# Shaping a minibinder against Immunity protein 22

The target was Immunity protein 22 from Acinetobacter, possibly represented here by a single domain.

Target sequence: MQKDNYVSIWVGVLDSSNSLDNYTFNNYSLDGECEGSTFSNKFEIDFVDDDLIEKSFFSLSSDLGVVLDGFSYCEKIIKEINLKLDFPINSIILVYNYLYNLERKTSEDITFFCAVPYK

The binder began as this helical, 87-residue minibinder: QSSERSEILKRQRKKREEIREYYKKKLDEFYKLIEEDKLDEGLEFLYNLLQELKNEIKTDPEMKSKYRQIFYKYKAIYNKYLKIKNQ

Structure prediction before any mutation:
């Protein structure tokens, strides 16, 4: 649900930076309507504004403190979450002003991790 | 290193914000032309903007993903108004 002051976070393992870009790329119909991305459709998110998404592809890591360093609001976000994962990831997706509360937590190689305040 | 990656990410985020603001203003100019009933001028303006975006995609590999997303969004808008002109 659209929610000011919240960021929703997904993590996973993808093949490449291009795979992450294609996964989050918004598609448009012949009539000019946004059909969403594979990401937004798989997680049943109505629309992800390109201005409210941050994503990164990186070398496998289990340390979110390292992964999140350099993202918007990272100092506040880091304080709200468990920084050590029991599994490695190479991809992360942040959707700002959105609180993910739907039942689907995993789709293919991407898993919803948490939603936290970021301001 | 972690701090080097962090500085690259901060720079890339700032550049994406600058690109977003620039093209938002350009799209506002397009919609102003549409409001003034200048569809042909608007379509020409947006067509030229699409060519600019194609060049940026070709020449800026660091921001290619951001420019591609804007290009396909604006191409969809262009096609919508081209259909309206041809009715």
């Amino acid at each position: 649900m659209q929610k000011d002051n919240y960021v929703s976070i997904w993590v996973g393992v993808l093949d490449s930076s291009n795979s992450l870009d294609n996964y989050t790329f918004n598609n448009y119909s012949l009539d000019g309507e946004c059909e969403g991305s594979t990401f937004s459709n798989k997680f049943e998110i109505d629309f992800v504004d390109d201005d409210l998404i941050e994503k990164s592809f990186f070398s496998l890591s289990s340390d979110l403190g390292v992964v999140l360093d350099g993202f918007s609001y990272c100092e506040k976000i880091i304080k709200e979450i468990n920084l050590k994962l029991d599994f490695p990831i190479n991809s992360i997706i942040l959707v700002y002003n959105y609180l993910y509360n739907l039942e689907r937590k995993t789709s293919e190689d991407i898993t919803f991790f948490c939603a936290v305040p970021y301001k | 290193q972690s701090s080097e990656r962090s500085e690259i990410l901060k720079r890339q985020r700032k550049k994406r914000e600058e690109i977003r603001e620039y093209y938002k203003k350009k799209l506002d100019e397009f919609y102003k032309l549409i409001e003034e009933d200048k569809l042909d001028e608007g379509l020409e303006f947006l067509y030229n903007l699409l060519q600019e975006l194609k060049n940026e995609i070709k020449t800026d590999p660091e921001m290619k993903s951001k420019y591609r997303q804007i290009f396909y969004k604006y191409k969809a808008i262009y096609n919508k108004y081209l259909k309206i002109k041809n009715q």

The site on the target consisted largely of loops. It included acidic residues (Asp31, Asp50, Asp51), aromatic rings (Phe25, Tyr28, Phe58), a strand from Ile53 to Ser56, and a stretch from Val66 to Ser72. The binder faced it with helices 1 and 3.

All structures and binding changes described here were computational predictions, not experimental observations. Each mutant was made from the best binder so far, called the current lead.

## 1. S65K

Binder Ser65, in helix 3, only grazed target Asp21 and Lys55. Scoring S65K suggested poorer predicted binding to the target, and the starting design remained the current lead. The mutant could not be placed reliably on the target, so there were no contacts to explain the loss.

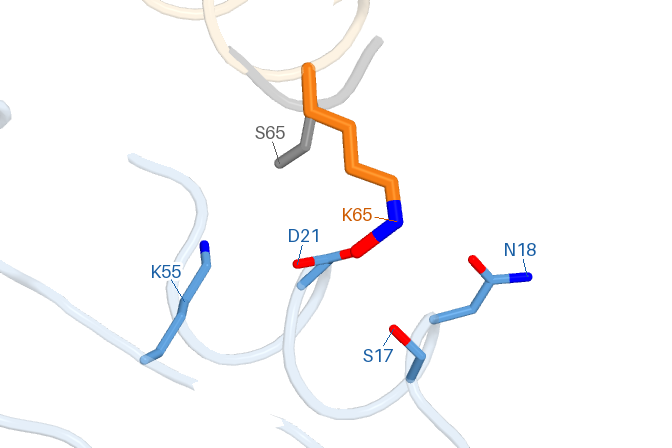
S65K is shown near target Ser17, Asn18, Asp21 and Lys55, with the old side chain gray, the new one orange and target residues blue. Each close-up shows one of several predicted models, with close polar atoms joined by dashes; the text counts only contacts that most of the models share.

## 2. K10H

Binder Lys10, in helix 1, rested against target Gly70. Binding with K10H was predicted to worsen, and the mutation was dropped. No dependable bound arrangement emerged. Glycine leaves the backbone exposed, and a flexible lysine may have lain along it more easily than a histidine ring could.

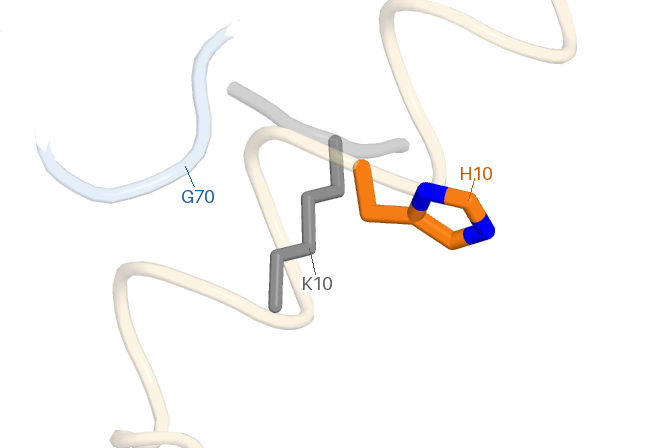
K10H is shown beside target Gly70.

## 3. I70K

Binder Ile70, in helix 3, had no lasting contact with the target. The prediction was that I70K might render the binder far more potent at binding than the current lead, and the mutant took its place.

The new lysine formed salt bridges with target Asp50 and Asp51. Nearby, binder Lys66 gained a salt bridge to target Asp50 and a hydrogen bond to its backbone, while binder Ser65 gained a hydrogen bond to target Asp21. The likely reason for the gain was that a long, positive side chain could reach and complement an acidic pair to which isoleucine offered nothing.

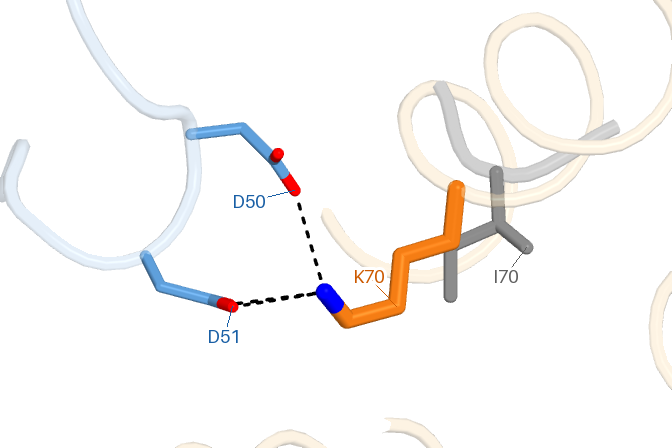
I70K is shown with target Asp50 and Asp51.

## 4. L9I, R20K, K66L

In binder helix 1, Leu9 touched target Gly70 and Arg20 touched target Asp51. Binder Lys66 paired with target Asp50 and Asp51. Scoring L9I, R20K and K66L suggested essentially unchanged predicted binding, so the set was not kept.

Binder Ile9 and Lys20 preserved the old packing, and Lys20 added a hydrogen bond to the backbone of target Asp51. Binder Arg13 gained contacts with target Gly70 and Phe71. However, Leu66 left the interface, and binder Arg16 lost a salt bridge to target Glu54. Gains and losses may have cancelled, or each may have mattered little.

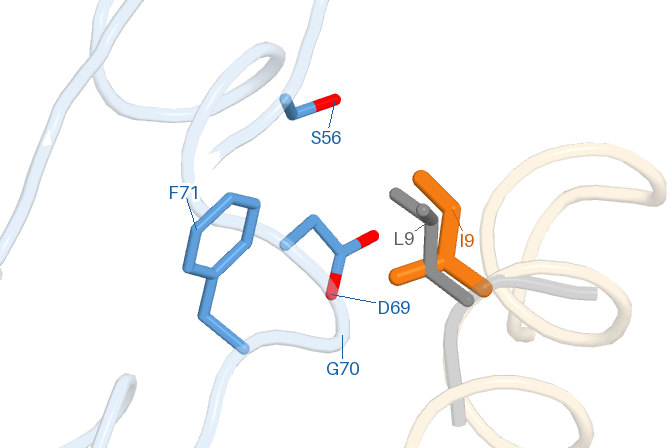
L9I is shown among target Ser56, Asp69, Gly70 and Phe71.

## 5. S6A, R20K, L46Q

Binder Ser6, in helix 1, hydrogen-bonded to target Asp69, and binder Arg20 lay against target Asp51. Leu46, in binder helix 2, had no regular partner on the target. Modelled binding with S6A, R20K and L46Q improved, making this mutant the current lead.

Binder Ala6 now packed against target Asp69, Lys20 kept the arginine's contact, and Gln46 stayed out of the interface. Binder Arg5 gained packing with target Phe58 and Val67, as did binder Leu9 with target Phe71. A small, helix-favoring alanine may have let helix 1 settle more snugly, although no mutation could be credited individually.

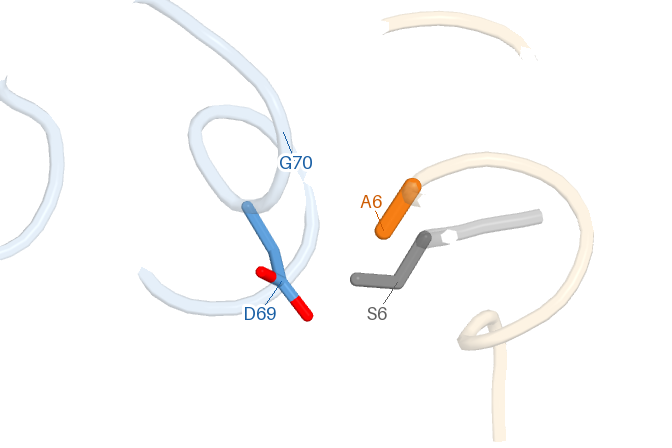
S6A is shown next to target Asp69 and Gly70.

## 6. R13A, L27A, I34V, K83R

In binder helix 1, Arg13 hydrogen-bonded to the backbone of target Gly70 and Phe71 and touched target Ser72, while Leu27 and Ile34 made no persistent target contact. Lys83, in binder helix 3, formed a salt bridge with target Asp31. Together, R13A, L27A, I34V and K83R were predicted to make the binder more potent at binding, and all four entered the current lead.

Binder Ala13 only brushed target Glu54 and Ser72. Binder Arg83 kept the salt bridge and added packing and a backbone hydrogen bond with target Leu30. Binder Lys10 gained a hydrogen bond between its backbone and that of target Gly70. Binder Arg16 and Lys80 settled against target Glu54 and Asp31, respectively, though binder Ala76 lost touch with target Gly32. Less bulk at position 13 and arginine's broader hydrogen-bonding group at 83 were both plausible contributors.

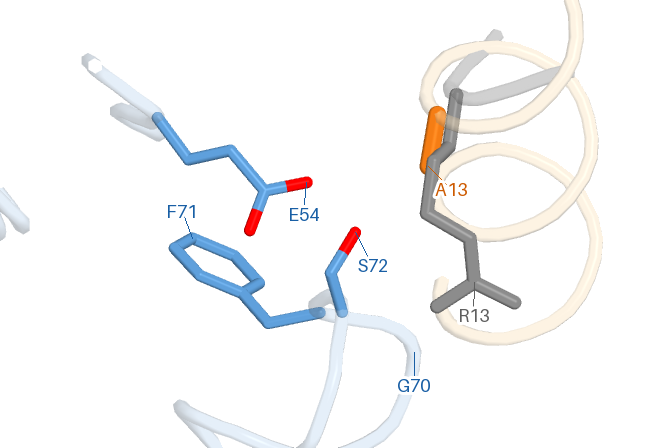
R13A is shown with target Glu54, Gly70, Phe71 and Ser72.

## 7. K10Y, S65E, Y72F, R83I

Binder Lys10 engaged target Gly70. In binder helix 3, Ser65 skimmed target Asp21 and Lys55, Tyr72 met target Phe25, and Arg83 held target Leu30 and Asp31. Scoring K10Y, S65E, Y72F and R83I suggested far poorer predicted binding, and the mutant was discarded.

Its position on the target was uncertain. Removing two positive charges and adding a negative one probably suited the acidic site badly, but the individual effects could not be separated.

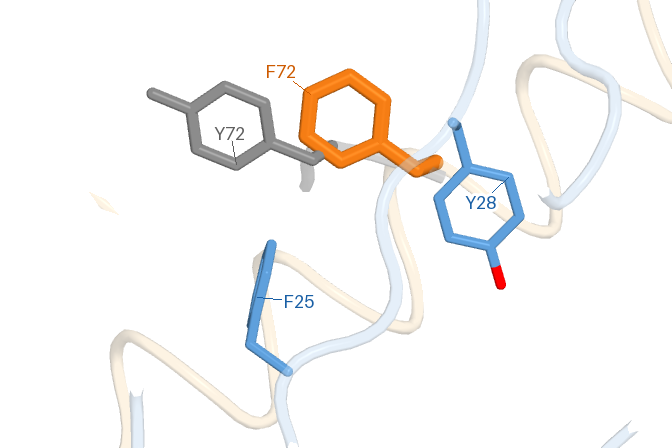
Y72F is shown beside target Phe25 and Tyr28.

## 8. K75L

Binder Lys75 sat in helix 3 without a consistent target contact. Binding with K75L was expected to hold, and the current lead was retained. Leucine found no partner either, which suggested that this charge lay outside the working face of the helix.

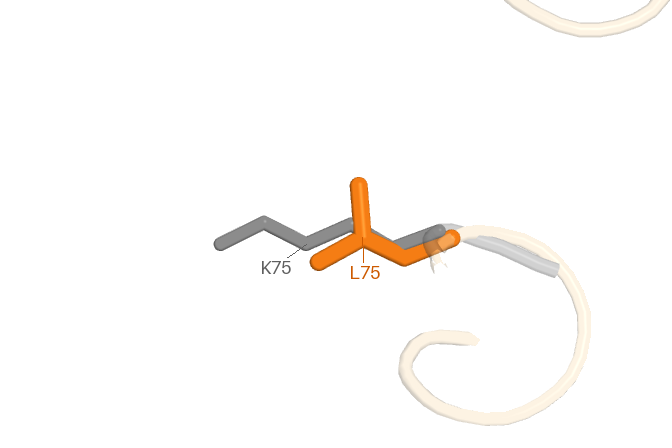
K75L is shown, with no target residue close enough to draw.

## 9. P61E

Pro61 lay in a binder loop and did not steadily engage the target. P61E was predicted to leave the binder about as potent at binding as the current lead, and it was not adopted. Glutamate also stayed clear of the target, so the loop apparently tolerated both added flexibility and a negative charge.

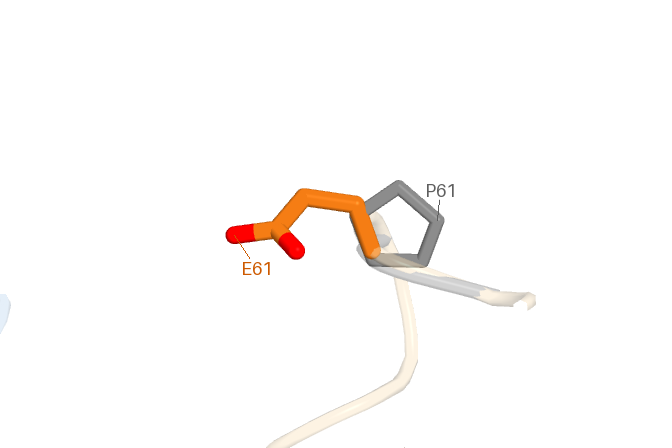
P61E is shown, with no target residue within drawing distance.

## 10. K15A, E21D, K66A

Lys15 and Glu21, in binder helix 1, had no stable target contacts. Binder Lys66 formed salt bridges with target Asp50 and Asp51 and hydrogen-bonded to the backbone of the former. Scoring K15A, E21D and K66A suggested roughly unchanged predicted binding, and the current lead stood.

None of the new residues engaged the target. As in mutant 4, the bridges from binder Lys66 disappeared without a net penalty, perhaps because binder Lys70 already served the same acidic pair.

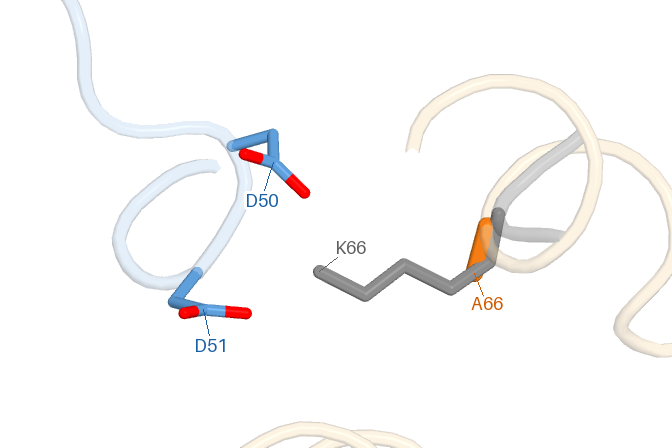
K66A is shown with target Asp50 and Asp51.

## 11. K73W

Binder Lys73, in helix 3, lay against target Tyr28. Computed binding with K73W worsened sharply, and the lysine was kept. No trustworthy complex was obtained. Lysine's slender hydrocarbon stem can fit along an aromatic ring, and the broad, rigid tryptophan may have lacked room there. Losing a positive charge may also have contributed.

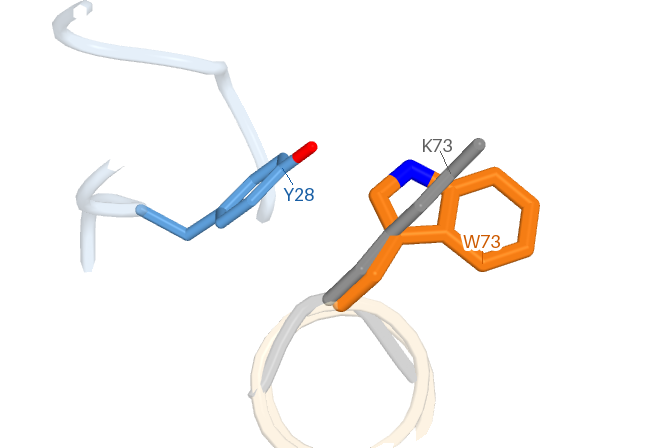
K73W is shown near target Tyr28, with the mutant laid onto the earlier design's pose.

## 12. K20R, E35D, K66A

Binder Lys20 touched target Asp51, Glu35 in binder helix 1 had no steady target partner, and binder Lys66 bridged to target Asp50 and Asp51. The prediction was that K20R, E35D and K66A might render the binder less potent at binding, so they were set aside.

Binder Arg20 still touched target Asp51, while binder Asp35 and Ala66 made no lasting contact. Because K66A had been tolerated in mutant 10, the other mutations or their combination with it may have been responsible. The contacts did not resolve this.

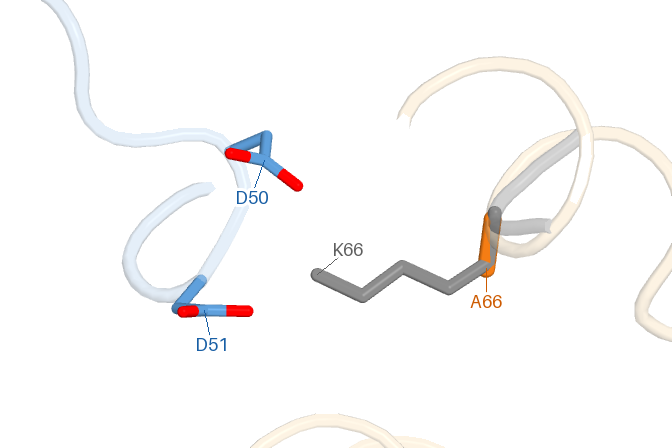
K66A is shown near target Asp50 and Asp51.

## 13. R5G, R16N, K20T, K66E

Arg5, in binder helix 1, hydrogen-bonded to target Ser56 and the backbone of target Val66 and Val67, and packed against target Phe58 and Val67. Binder Arg16, Lys20 and Lys66 faced the target's acidic cluster of Glu54, Asp51 and Asp50. Scoring R5G, R16N, K20T and K66E suggested much poorer predicted binding, and none was carried forward.

The mutant had no reliable placement. Glycine could not reproduce the arginine's network, and exchanging four positive side chains for neutral or negative ones probably weakened attraction to the site.

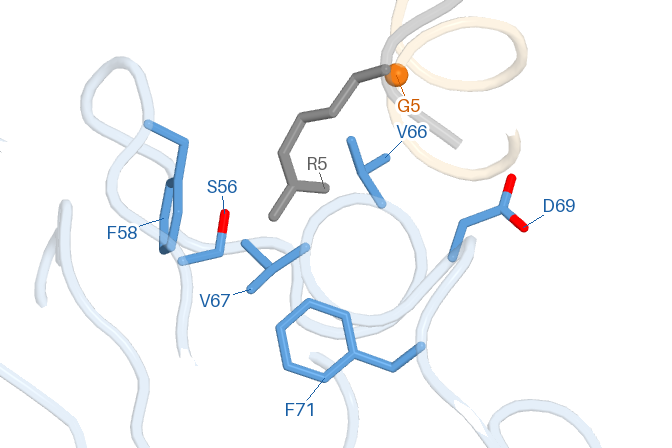
R5G is shown with target Ser56, Phe58, Val66, Val67, Asp69 and Phe71, with the mutant overlaid on the earlier design's pose.

## 14. K10M, R16E, K66R, Y72R

Binder Lys10 and Tyr72 rested on target Gly70 and Phe25, respectively. Binder Arg16 paired with target Glu54, and binder Lys66 with target Asp50 and Asp51. Binding with K10M, R16E, K66R and Y72R was predicted to worsen greatly, leaving the current lead in place.

The bound geometry could not be established. Repulsion between binder Glu16 and target Glu54 was one possible cause, and the loss of an aromatic partner for target Phe25 was another.

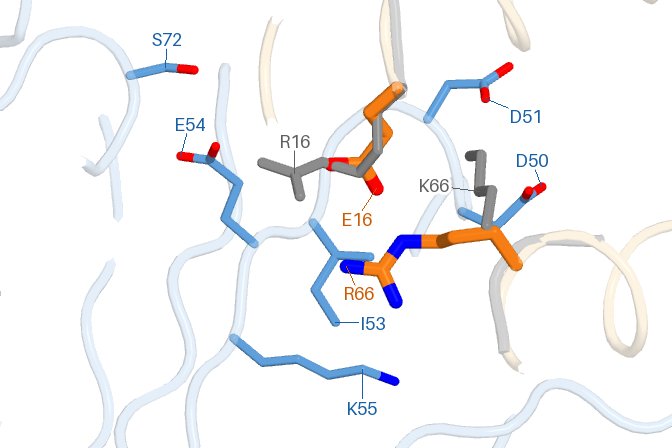
K66R and R16E are shown with target Asp50, Asp51, Ile53, Glu54, Lys55 and Ser72, with the mutant superimposed on the earlier design's pose.

## 15. R5K, R68E, K73R, R83T

Binder Arg5 reached target Ser56, Phe58, Val66 and Val67. Along binder helix 3, Arg68 met target Phe25, Lys73 met target Tyr28, and Arg83 held target Leu30 and Asp31. R5K, R68E, K73R and R83T were expected to render the binder far less potent at binding, and they were rejected.

Binder Lys5 and Thr83 had no sustained contacts, and binder Glu68 only grazed target Phe25. Binder Leu9 lost target Phe71, and binder Lys10 lost target Gly70. Binder Arg73 kept its packing and gained salt bridges to target Asp49 and Asp50, evidently without compensating. Lysine's failure to reproduce the contacts at position 5 suggested that they required arginine's flat, branched end rather than charge alone.

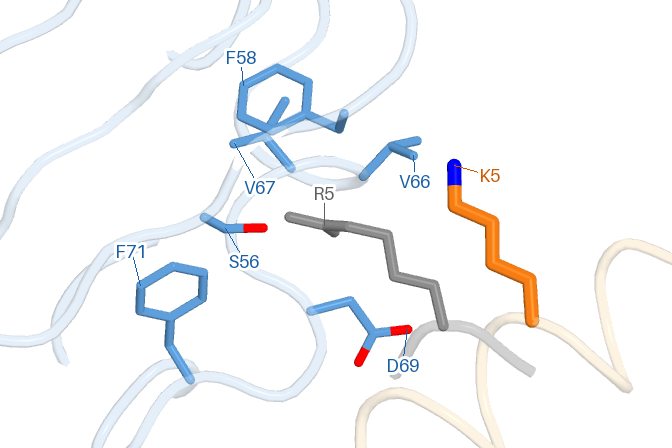
R5K is shown among target Ser56, Phe58, Val66, Val67, Asp69 and Phe71.

## 16. R5F, L9N, K80Y

Binder Arg5 combined hydrogen bonding and packing around target Val67, binder Leu9 covered target Gly70 and Phe71, and Lys80 in binder helix 3 touched target Asp31. Scoring R5F, L9N and K80Y suggested poorer predicted binding, so the current lead stayed.

Binder Phe5 packed against target Phe58, Val66 and Val67 without the arginine's hydrogen bonds. Binder Asn9 kept leucine's partners and hydrogen-bonded to the backbone of target Val67 and Asp69, while binder Tyr80 stayed on target Asp31. Binder Ser2 and Ser65 gained contacts with target Val66 and Lys55, respectively. These additions may not have repaid the loss of the arginine network and two positive charges.

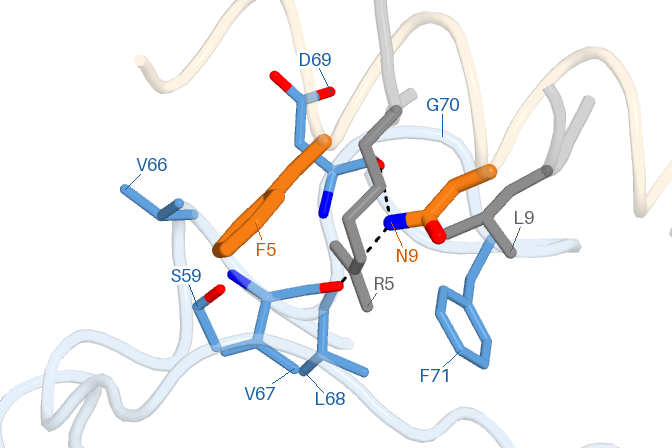
L9N and R5F are shown with target Ser59 and the stretch from Val66 to Phe71.

## 17. K10Y, S65F, R68I, R83M

Binder Lys10 engaged target Gly70, and binder Ser65 lightly touched target Asp21 and Lys55. Binder Arg68 lay on target Phe25, and binder Arg83 held target Leu30 and Asp31. Modelled binding with K10Y, S65F, R68I and R83M worsened, and the set was dropped.

Binder Tyr10 retained the backbone hydrogen bond but lost the packing. Binder Phe65 and Ile68 rested on target Asp21 and Phe25, respectively, while binder Met83 hardly reached the arginine's former partners. Trading three positive side chains for largely nonpolar ones probably matched this acidic surface less well.

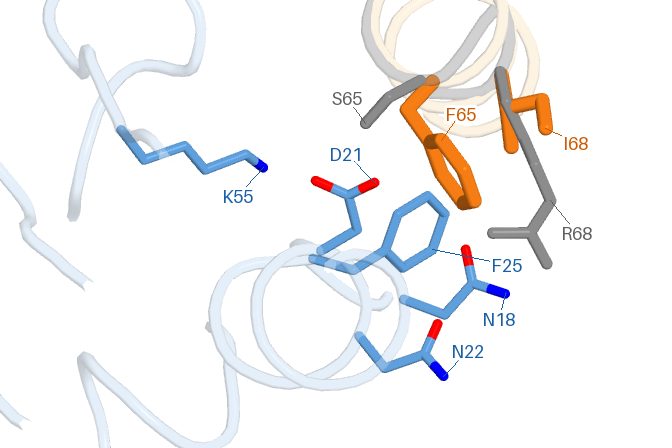
S65F and R68I are shown with target Asn18, Asp21, Asn22, Phe25 and Lys55.

## 18. S2L, L9Y, R68F

Ser2, at the start of binder helix 1, brushed target Val66. Binder Leu9 lay on target Gly70 and Phe71, and binder Arg68 on target Phe25. The prediction was that S2L, L9Y and R68F might render the binder far less potent at binding, and they were not kept.

Binder Leu2 only skimmed target Asp69. Both new rings preserved the old packing partners, and binder Tyr72 gained target Asn27 and Tyr28. However, binder Arg5 lost its hold on target Ser56 and Val67. The larger tyrosine, one helical turn away, may have displaced it, although L9Y was not tested alone.

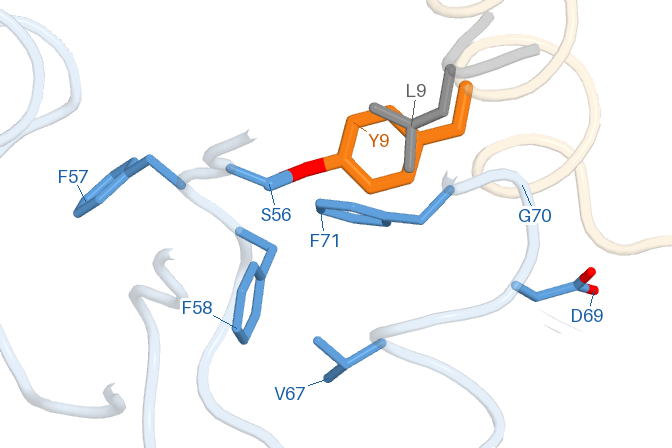
L9Y is shown among target Ser56, Phe57, Phe58, Val67, Asp69, Gly70 and Phe71.

## The final design and what the target favored

Mutant 6 was the best design overall, with far better predicted binding than the start and a confidently modelled interface. It carried I70K from mutant 3, S6A, R20K and L46Q from mutant 5, and its own R13A, L27A, I34V and K83R.

Final sequence: QSSERAEILKRQAKKREEIKEYYKKKADEFYKLVEEDKLDEGLEFQYNLLQELKNEIKTDPEMKSKYRQKFYKYKAIYNKYLRIKNQ

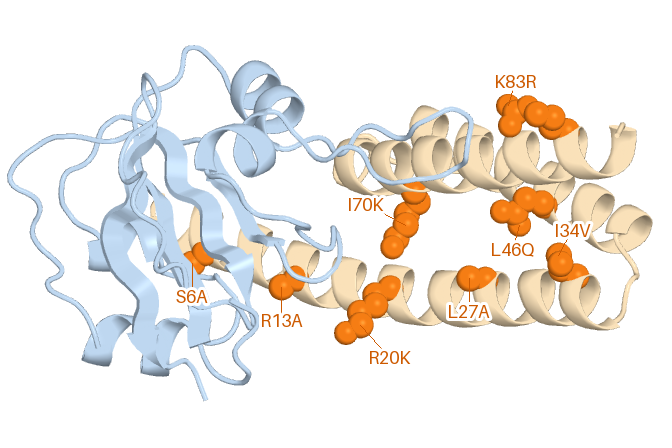
The final complex is shown with the target pale blue, the binder pale orange and side chains that differ from the start as orange spheres.

The predictions favored long, positive side chains facing the target's acids. The clearest case was lysine at binder position 70, opposite target Asp50 and Asp51, beside which binder Lys66 appeared dispensable. Binder Arg16 at target Glu54 and binder Arg83 at target Leu30 and Asp31 fitted the same pattern, though their support came only from combined mutations.

The predictions also favored a close fit. In binder helix 1, this meant Arg5 for both hydrogen bonds and packing, small residues at 6 and 13, a moderate aliphatic side chain at 9, and lysine at 10. In binder helix 3, Arg68, Gln69 and Tyr72 surrounded target Phe25, while slender Lys73 and small Ala76 accommodated target Tyr28.

The changes to avoid, by these predictions, were bulky rings at binder positions 9, 10 and 73, lysine at 65, replacement of binder Arg5, and removal or reversal of several positive charges along the binding face.